Mutations in a minibinder against a cyanobacterial DUF2996 protein

The target was a DUF2996 domain-containing protein from Cyanobacteriota.

Target sequence: MSETPETAAKRPVKEKAPALEDLPFAEFVGQHFVPKLGTALQEAGATDAVVELQDLAVQGRWGSYRFAVYFAKPELNAQKAFACGPRDRTLGTLEPFLIDERKITLDLLVFGVVQRLNAQKWLTIN

Starting binder sequence: MSEEEEEEEEEFFREMMELYQYIIDNARKNGYDDEEIEELARMMIRHFRRMYRRFLRRRRRRRQ

Predicted starting complex, target first:
């Protein structure tokens, strides 16, 4: 049933299409960030990449390598750290991740991981 | 240092400690032993220094 235009004028209009980033943390990360990151890694040559969310860590592995994005709390704007290294070792790097960004988007998260892995030469297959 | 700056710094430290505690807890779940945790802790010290320098730079820019 259609409504008259004047009905909309009496209430605050919730015109925002919900951005994916407005979803609860676990839902956004599990349903969008993890799958899109997995796809992006596979397209970059890590065809056996597996990405998963474990509480506040987005973790991935492929071949002999792994990475993690750690969040301080279940919020996209929380302090974040990026780690990567050989899959069978505990040590690698631990770096600030997207700490200069005030608005964290899905594309920025995915791009940030791929760029970090590429810059450290972990993604050398095309 | 103003009370506002002290509160901001305390929140920064608290959030960083929460992050590092979570990373340690995650590492233990993944089978890290004490030597491995100690090495991770050394990486955390370097990471914290970088984060704190950035925190200070951001605070200085707001003063300008």
């Amino acid at each position: 049933m259609s409504e008259t235009p004047e009905t909309a004028a009496k209430r605050p209009v919730k015109e925002k299409a919900p951005a994916l980033e407005d979803l609860p943390f676990a839902e956004f990360v599990g349903q969008h960030f993890v799958p899109k990151l997995g796809t992006a890694l596979q397209e970059a040559g890590a065809t056996d990449a597996v990405v998963e969310l474990q509480d506040l860590a987005v973790q991935g592995r492929w071949g002999s390598y792994r990475f993690a994005v750690y969040f301080a709390k279940p919020e996209l704007n929380a302090q974040k750290a990026f780690a990567c290294g050989p899959r069978d070792r505990t040590l690698g790097t631990l770096e600030p991740f997207l700490i200069d960004e005030r608005k964290i988007t899905l594309d920025l998260l995915v791009f940030g991981v791929v760029q970090r892995l590429n810059a450290q030469k972990w993604l050398t297959i095309n | 240092m103003s009370e506002e700056e002290e509160e901001e710094e305390e929140e920064f430290f608290r959030e960083m400690m929460e992050l590092y505690q979570y990373i340690i807890d995650n590492a233990r779940k993944n089978g890290y032993d004490d030597e491995e945790i100690e090495e991770l802790a050394r990486m955390m010290i370097r990471h914290f220094r970088r984060m704190y320098r950035r925190f200070l730079r951001r605070r200085r820019r707001r003063r300008q």

All structures and effects on binding described here were predicted by computer, not measured.

The first mutant changed L to K at position 19, in the binder's first helix. The starting design, which served as the reference, could not be placed reliably on the target, so L19 had no assignable partners. The mutant ranked lower. Its placement was also uncertain, leaving no contacts to explain the drop.

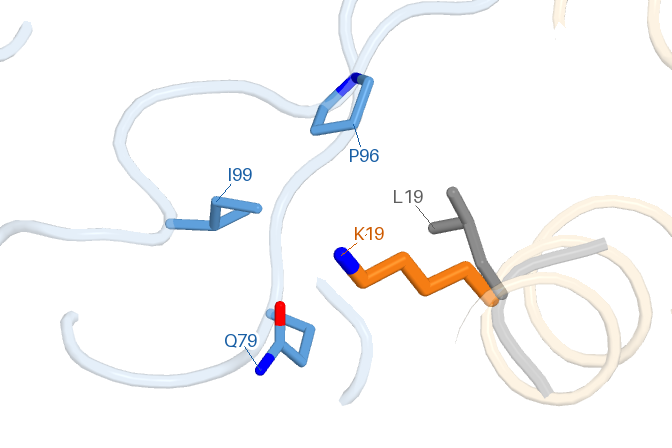
L to K at position 19 near target Q79, P96 and I99, with the old binder overlaid on the new pose, the old side chain gray, the new one orange and target residues blue. Here and below, any dashes link polar atoms that lie close in one sampled model; only those that persist from model to model count as bonds in the text.

Next came E to R at position 36, in the second helix, where the glutamate likewise had no known partner. Reversing the charge was predicted to be harmless, but the binding mode stayed unresolved and the mutation was dropped.

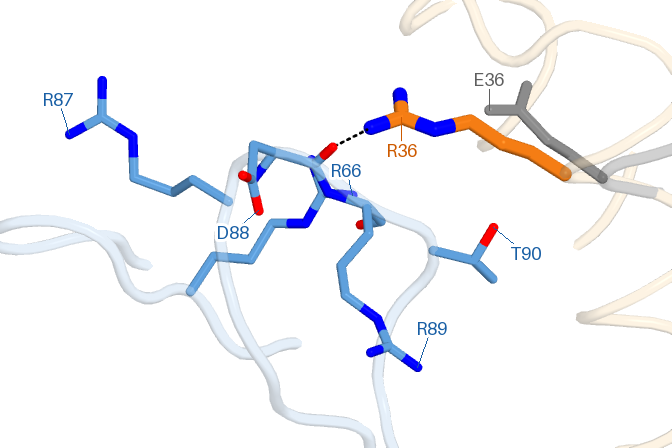
E to R at position 36, with target R66, R87, D88, R89 and T90.

A turn further along, E to Y at position 39 replaced another glutamate of unknown contacts. Predicted binding was unchanged. The aromatic ring did not settle the binder into place, and it was not kept.

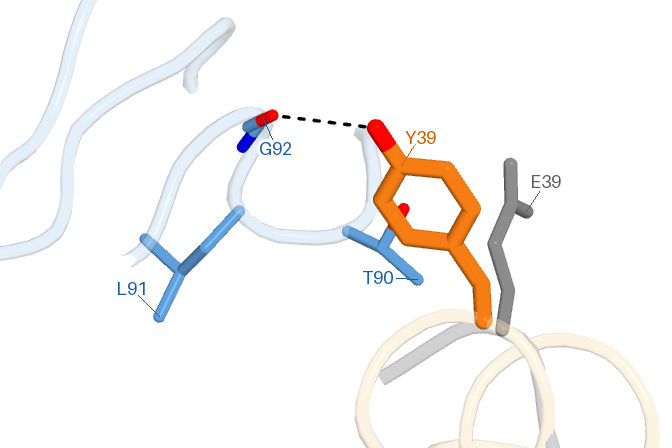
E to Y at position 39, with target T90, L91 and G92.

Back in the first helix, E to N at position 18 shortened and neutralized a side chain that also lacked defined partners. This mutant ranked level with the reference and docked no more convincingly, so the starting sequence stood.

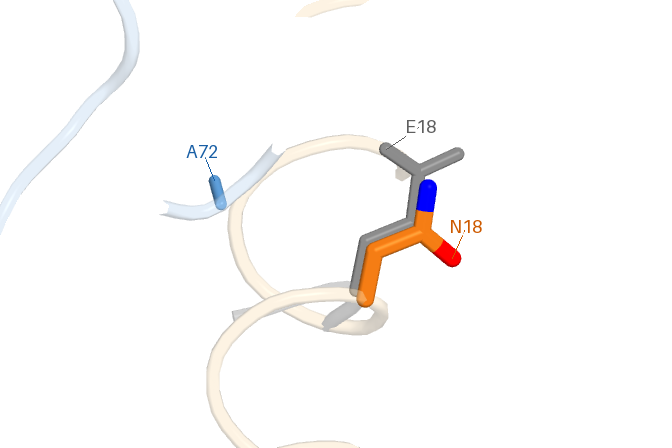
E to N at position 18, with target A72.

The mutation Y to L at position 22 removed a first-helix tyrosine whose surroundings were equally uncertain. Predicted binding was greatly improved, and this became the reference. The binder now had a credible pose, with L22 resting against target strand residues L56, Y70 and F71. A compact aliphatic side chain probably fitted this hydrophobic patch where the longer, hydroxyl-bearing tyrosine could not.

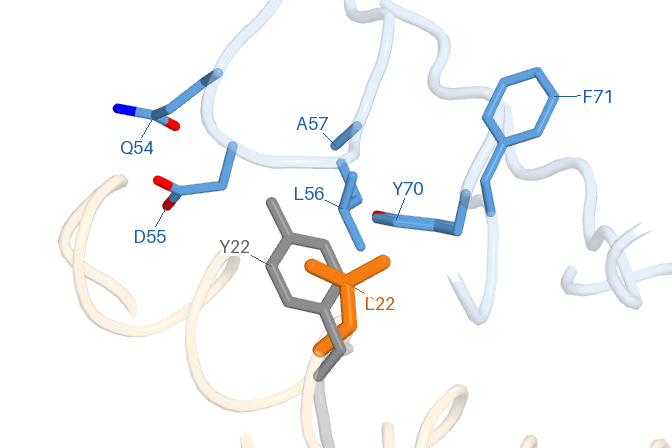
Y to L at position 22, with target Q54, L56, Y70 and F71.

On that background came E to Q at position 36, where the glutamate only grazed target T90. The mutation was predicted to be helpful and was carried forward. Q36 brushed the target loop at D88, R89 and T90, while binder M43 lost contact with target L94. Removing a negative charge near D88 may have helped, but such light contacts hardly explained the gain. The earlier arginine, tested without a settled pose, offered no fair comparison.

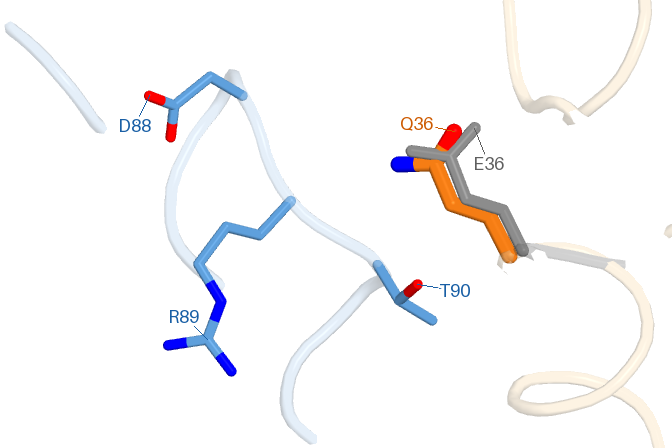
E to Q at position 36, with target D88, R89 and T90.

The following mutant carried E to R at position 15, in the first helix. E15 lay against target A72, K73 and Q79 and hydrogen-bonded to the Q79 backbone. Predicted binding was sharply reduced, so the glutamate stayed. R15 held no lasting contact, and hydrogen bonds from binder N26 to target Q54 and from binder Y32 to the target L91 backbone also disappeared. A long, positive side chain beside K73 plausibly unsettled the wider interface.

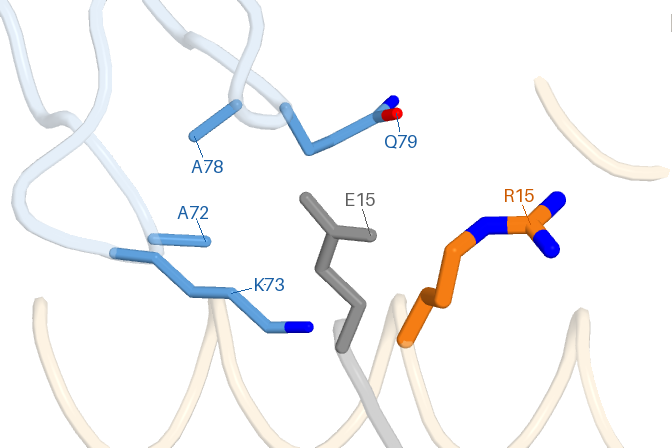
E to R at position 15, with target A72, K73, A78 and Q79.

The same glutamate, with its backbone hydrogen bond, was then changed from E to Q at position 15. This mutant ranked higher and became the reference. Q15 preserved all the glutamate's contacts. Elsewhere, binder F12, L19 and M43 gained packing against target Q79, F71 and L94, respectively, while binder K29 left target Q54 and binder N30 lost its hydrogen bond to target Q59. The site apparently needed no negative charge, and a neutral amide of the same shape may have been easier to bury.

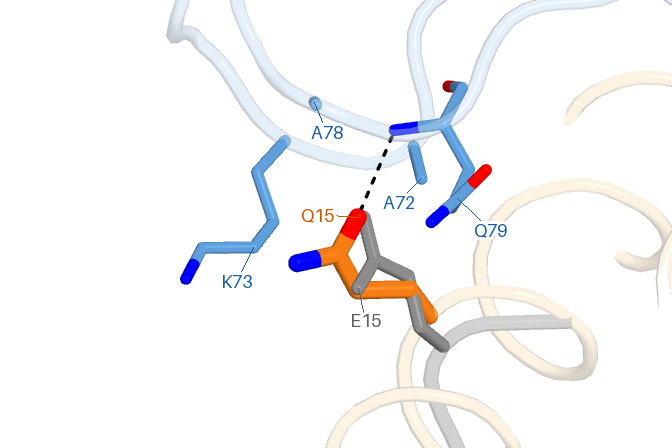
E to Q at position 15, with target A72, K73, A78 and Q79.

In the second helix, H to L at position 47 replaced a histidine seated on target A81, L94, E95 and P96. It was predicted to boost binding and was retained. Leucine kept the same neighbors, and probably suited this largely nonpolar surface better than a polar ring did. Binder E18 and L19 also picked up target A72 and Q79, respectively, though binder I23 lost target L94.

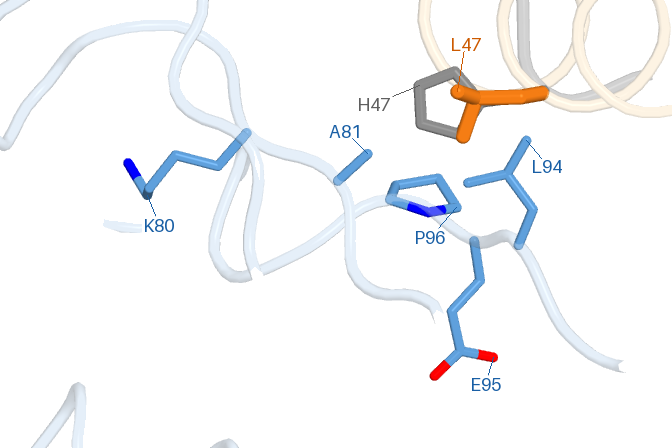
H to L at position 47, with target A81, L94, E95 and P96.

Late in the first helix, K to R at position 29 altered a lysine that formed a salt bridge with target D55. Predicted binding was unchanged, and the lysine stayed. R29 kept the bridge and reached target Q54, while binder Y32 met target R89. Either positive side chain seemed adequate here.

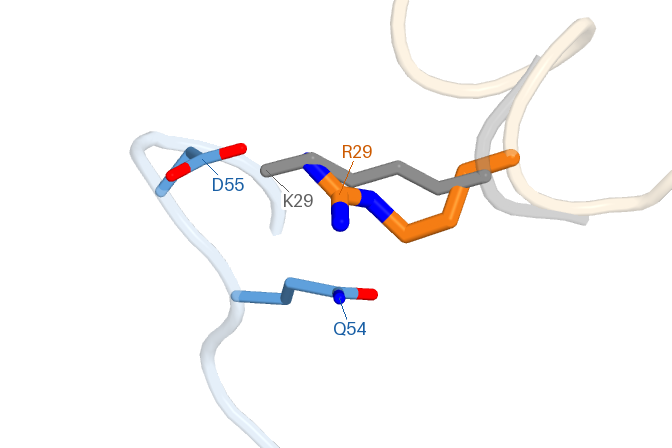
K to R at position 29, with target Q54 and D55.

A turn earlier came N to D at position 26. The asparagine hydrogen-bonded to target Q59 and leaned on Y70. The mutation was predicted to be harmless but was not adopted. D26 kept those contacts and added a hydrogen bond to target Y70 and a salt bridge with R66. The cost of stripping water from a carboxylate may have offset the new bonds.

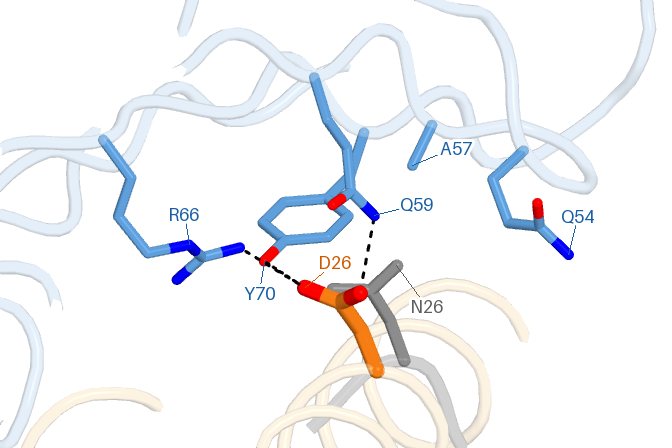
N to D at position 26, with target Q59, R66 and Y70.

In the loop between the helices, Y to L at position 32 removed a tyrosine that covered target T90 and hydrogen-bonded to the L91 backbone. The mutant ranked alongside the reference, which stood. L32 merely skimmed target R66, R89 and T90, but binder Q36 gained hydrogen bonds to the D88 backbone and, through its own backbone, to T90. These may have made up for the tyrosine.

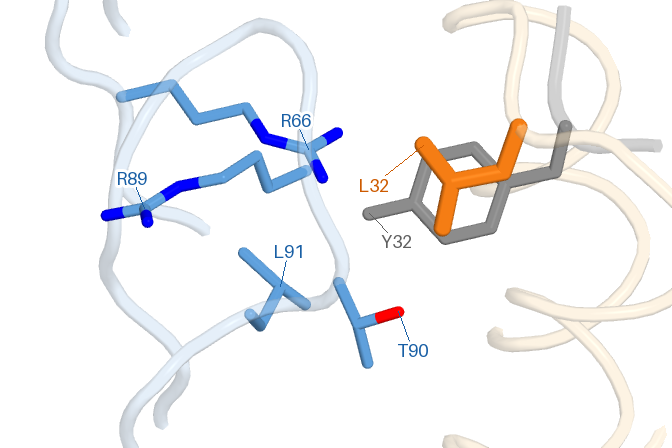
Y to L at position 32, with target R66, R89, T90 and L91.

Then came Q to M at position 15, where the glutamine contacted target A72, K73 and Q79 and bonded to the Q79 backbone. This was predicted to be very harmful and was discarded. M15 still touched K73 and Q79 but lost A72 and the hydrogen bond. Binder F12, E18 and L19 lost contacts too, although binder R54 gained packing against target D100. Since methionine is close to glutamine in size, the missing polar tip was the likely cause.

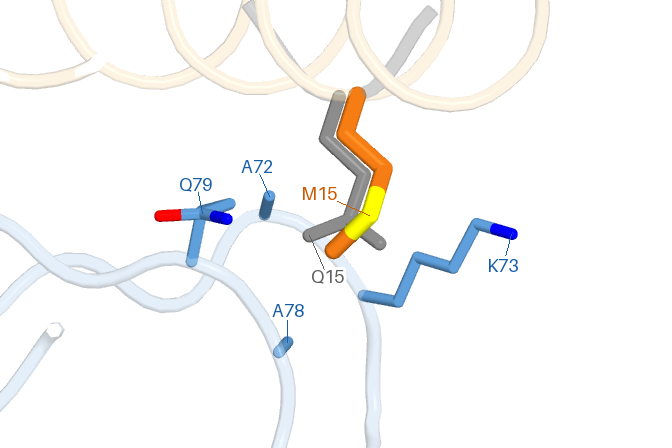
Q to M at position 15, with target A72, K73, A78 and Q79.

The mutation Q to F at position 15 put a ring in place of that same hydrogen-bonding amide. The mutant ranked far lower, and glutamine remained. F15 also touched only K73 and Q79. Binder E11 lost its salt bridge with target K73, and binder F12 and E18 lost their packing. New contacts from binder K29 to target Q54 and binder R58 to target D100 did not compensate. Hydrophobic bulk apparently could not replace the bond to the backbone.

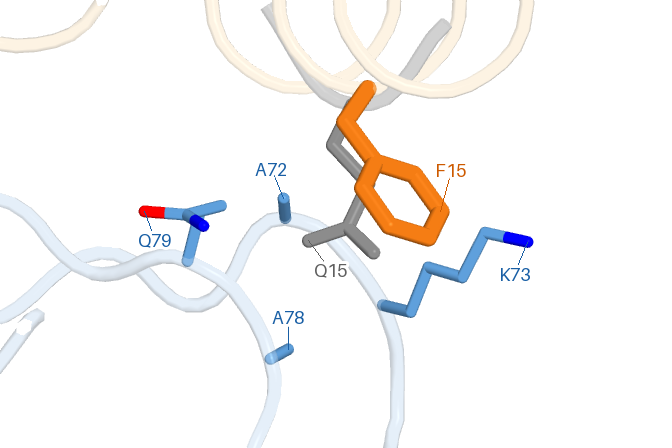
Q to F at position 15, with target A72, K73, A78 and Q79.

Further along the second helix, R to H at position 54 replaced an arginine that lay on target I99 and formed a salt bridge with D100. Predicted binding was essentially unchanged, so the arginine was kept. H54 touched both residues and hydrogen-bonded to D100, suggesting that a polar partner could serve without a full charge.

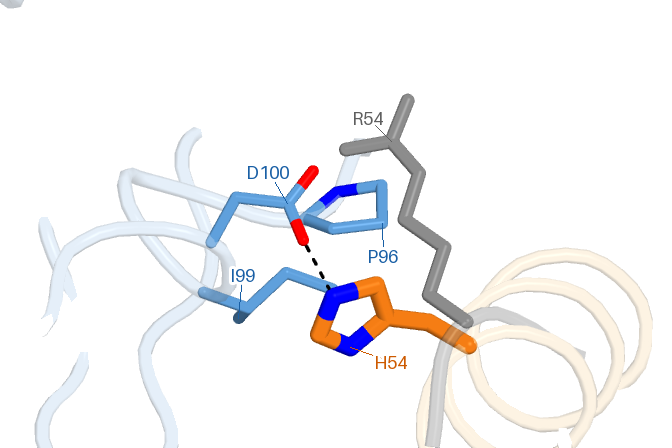
R to H at position 54, with target P96, I99 and D100.

In the same helix, M to T at position 44 shortened a side chain resting on target L94. This was predicted to be harmless, and the reference stood. T44 scarcely reached L94 and binder L47 lost target A81, but binder I23 regained L94, perhaps making up the difference.

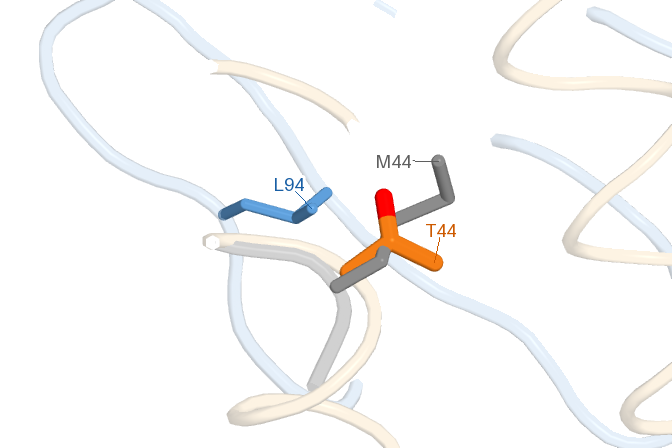
M to T at position 44, with target L94.

The best design combined Y to L at position 22, E to Q at positions 36 and 15, and H to L at position 47. It ranked far higher than the start and had a confidently predicted interface.

Final binder sequence: MSEEEEEEEEEFFRQMMELYQLIIDNARKNGYDDEQIEELARMMIRLFRRMYRRFLRRRRRRRQ

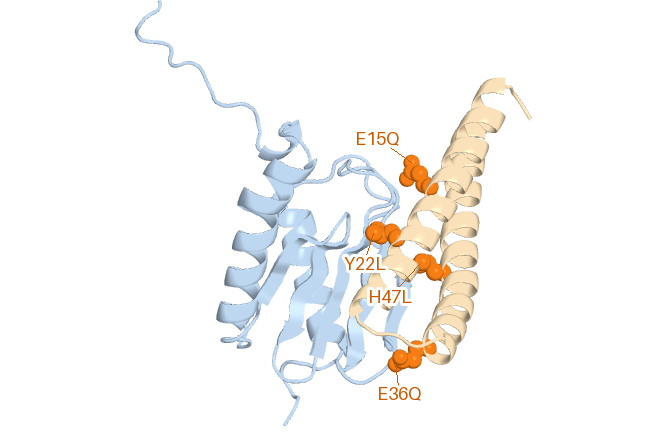
The final complex, with the target pale blue, the binder pale orange and the mutated side chains as orange spheres.

Overall, the predictions favored hydrophobic packing on the target's strands, bordered by polar contacts. Leucine suited binder position 22, against target L56 and Y70, and position 47, against target A81, L94 and P96. Binder L19, I23, M43 and M51 extended that packing, though their contributions were not isolated. Position 15 called for a polar side chain able to bond to the target Q79 backbone, with glutamine preferred to glutamate, and glutamine was also preferred at position 36. Positions 26, 29, 32, 44 and 54 each tolerated the substitution tried, and extra contacts there brought no predicted gain. The choices to avoid were arginine, methionine or phenylalanine at 15, tyrosine at 22 and, on weaker evidence, lysine at 19.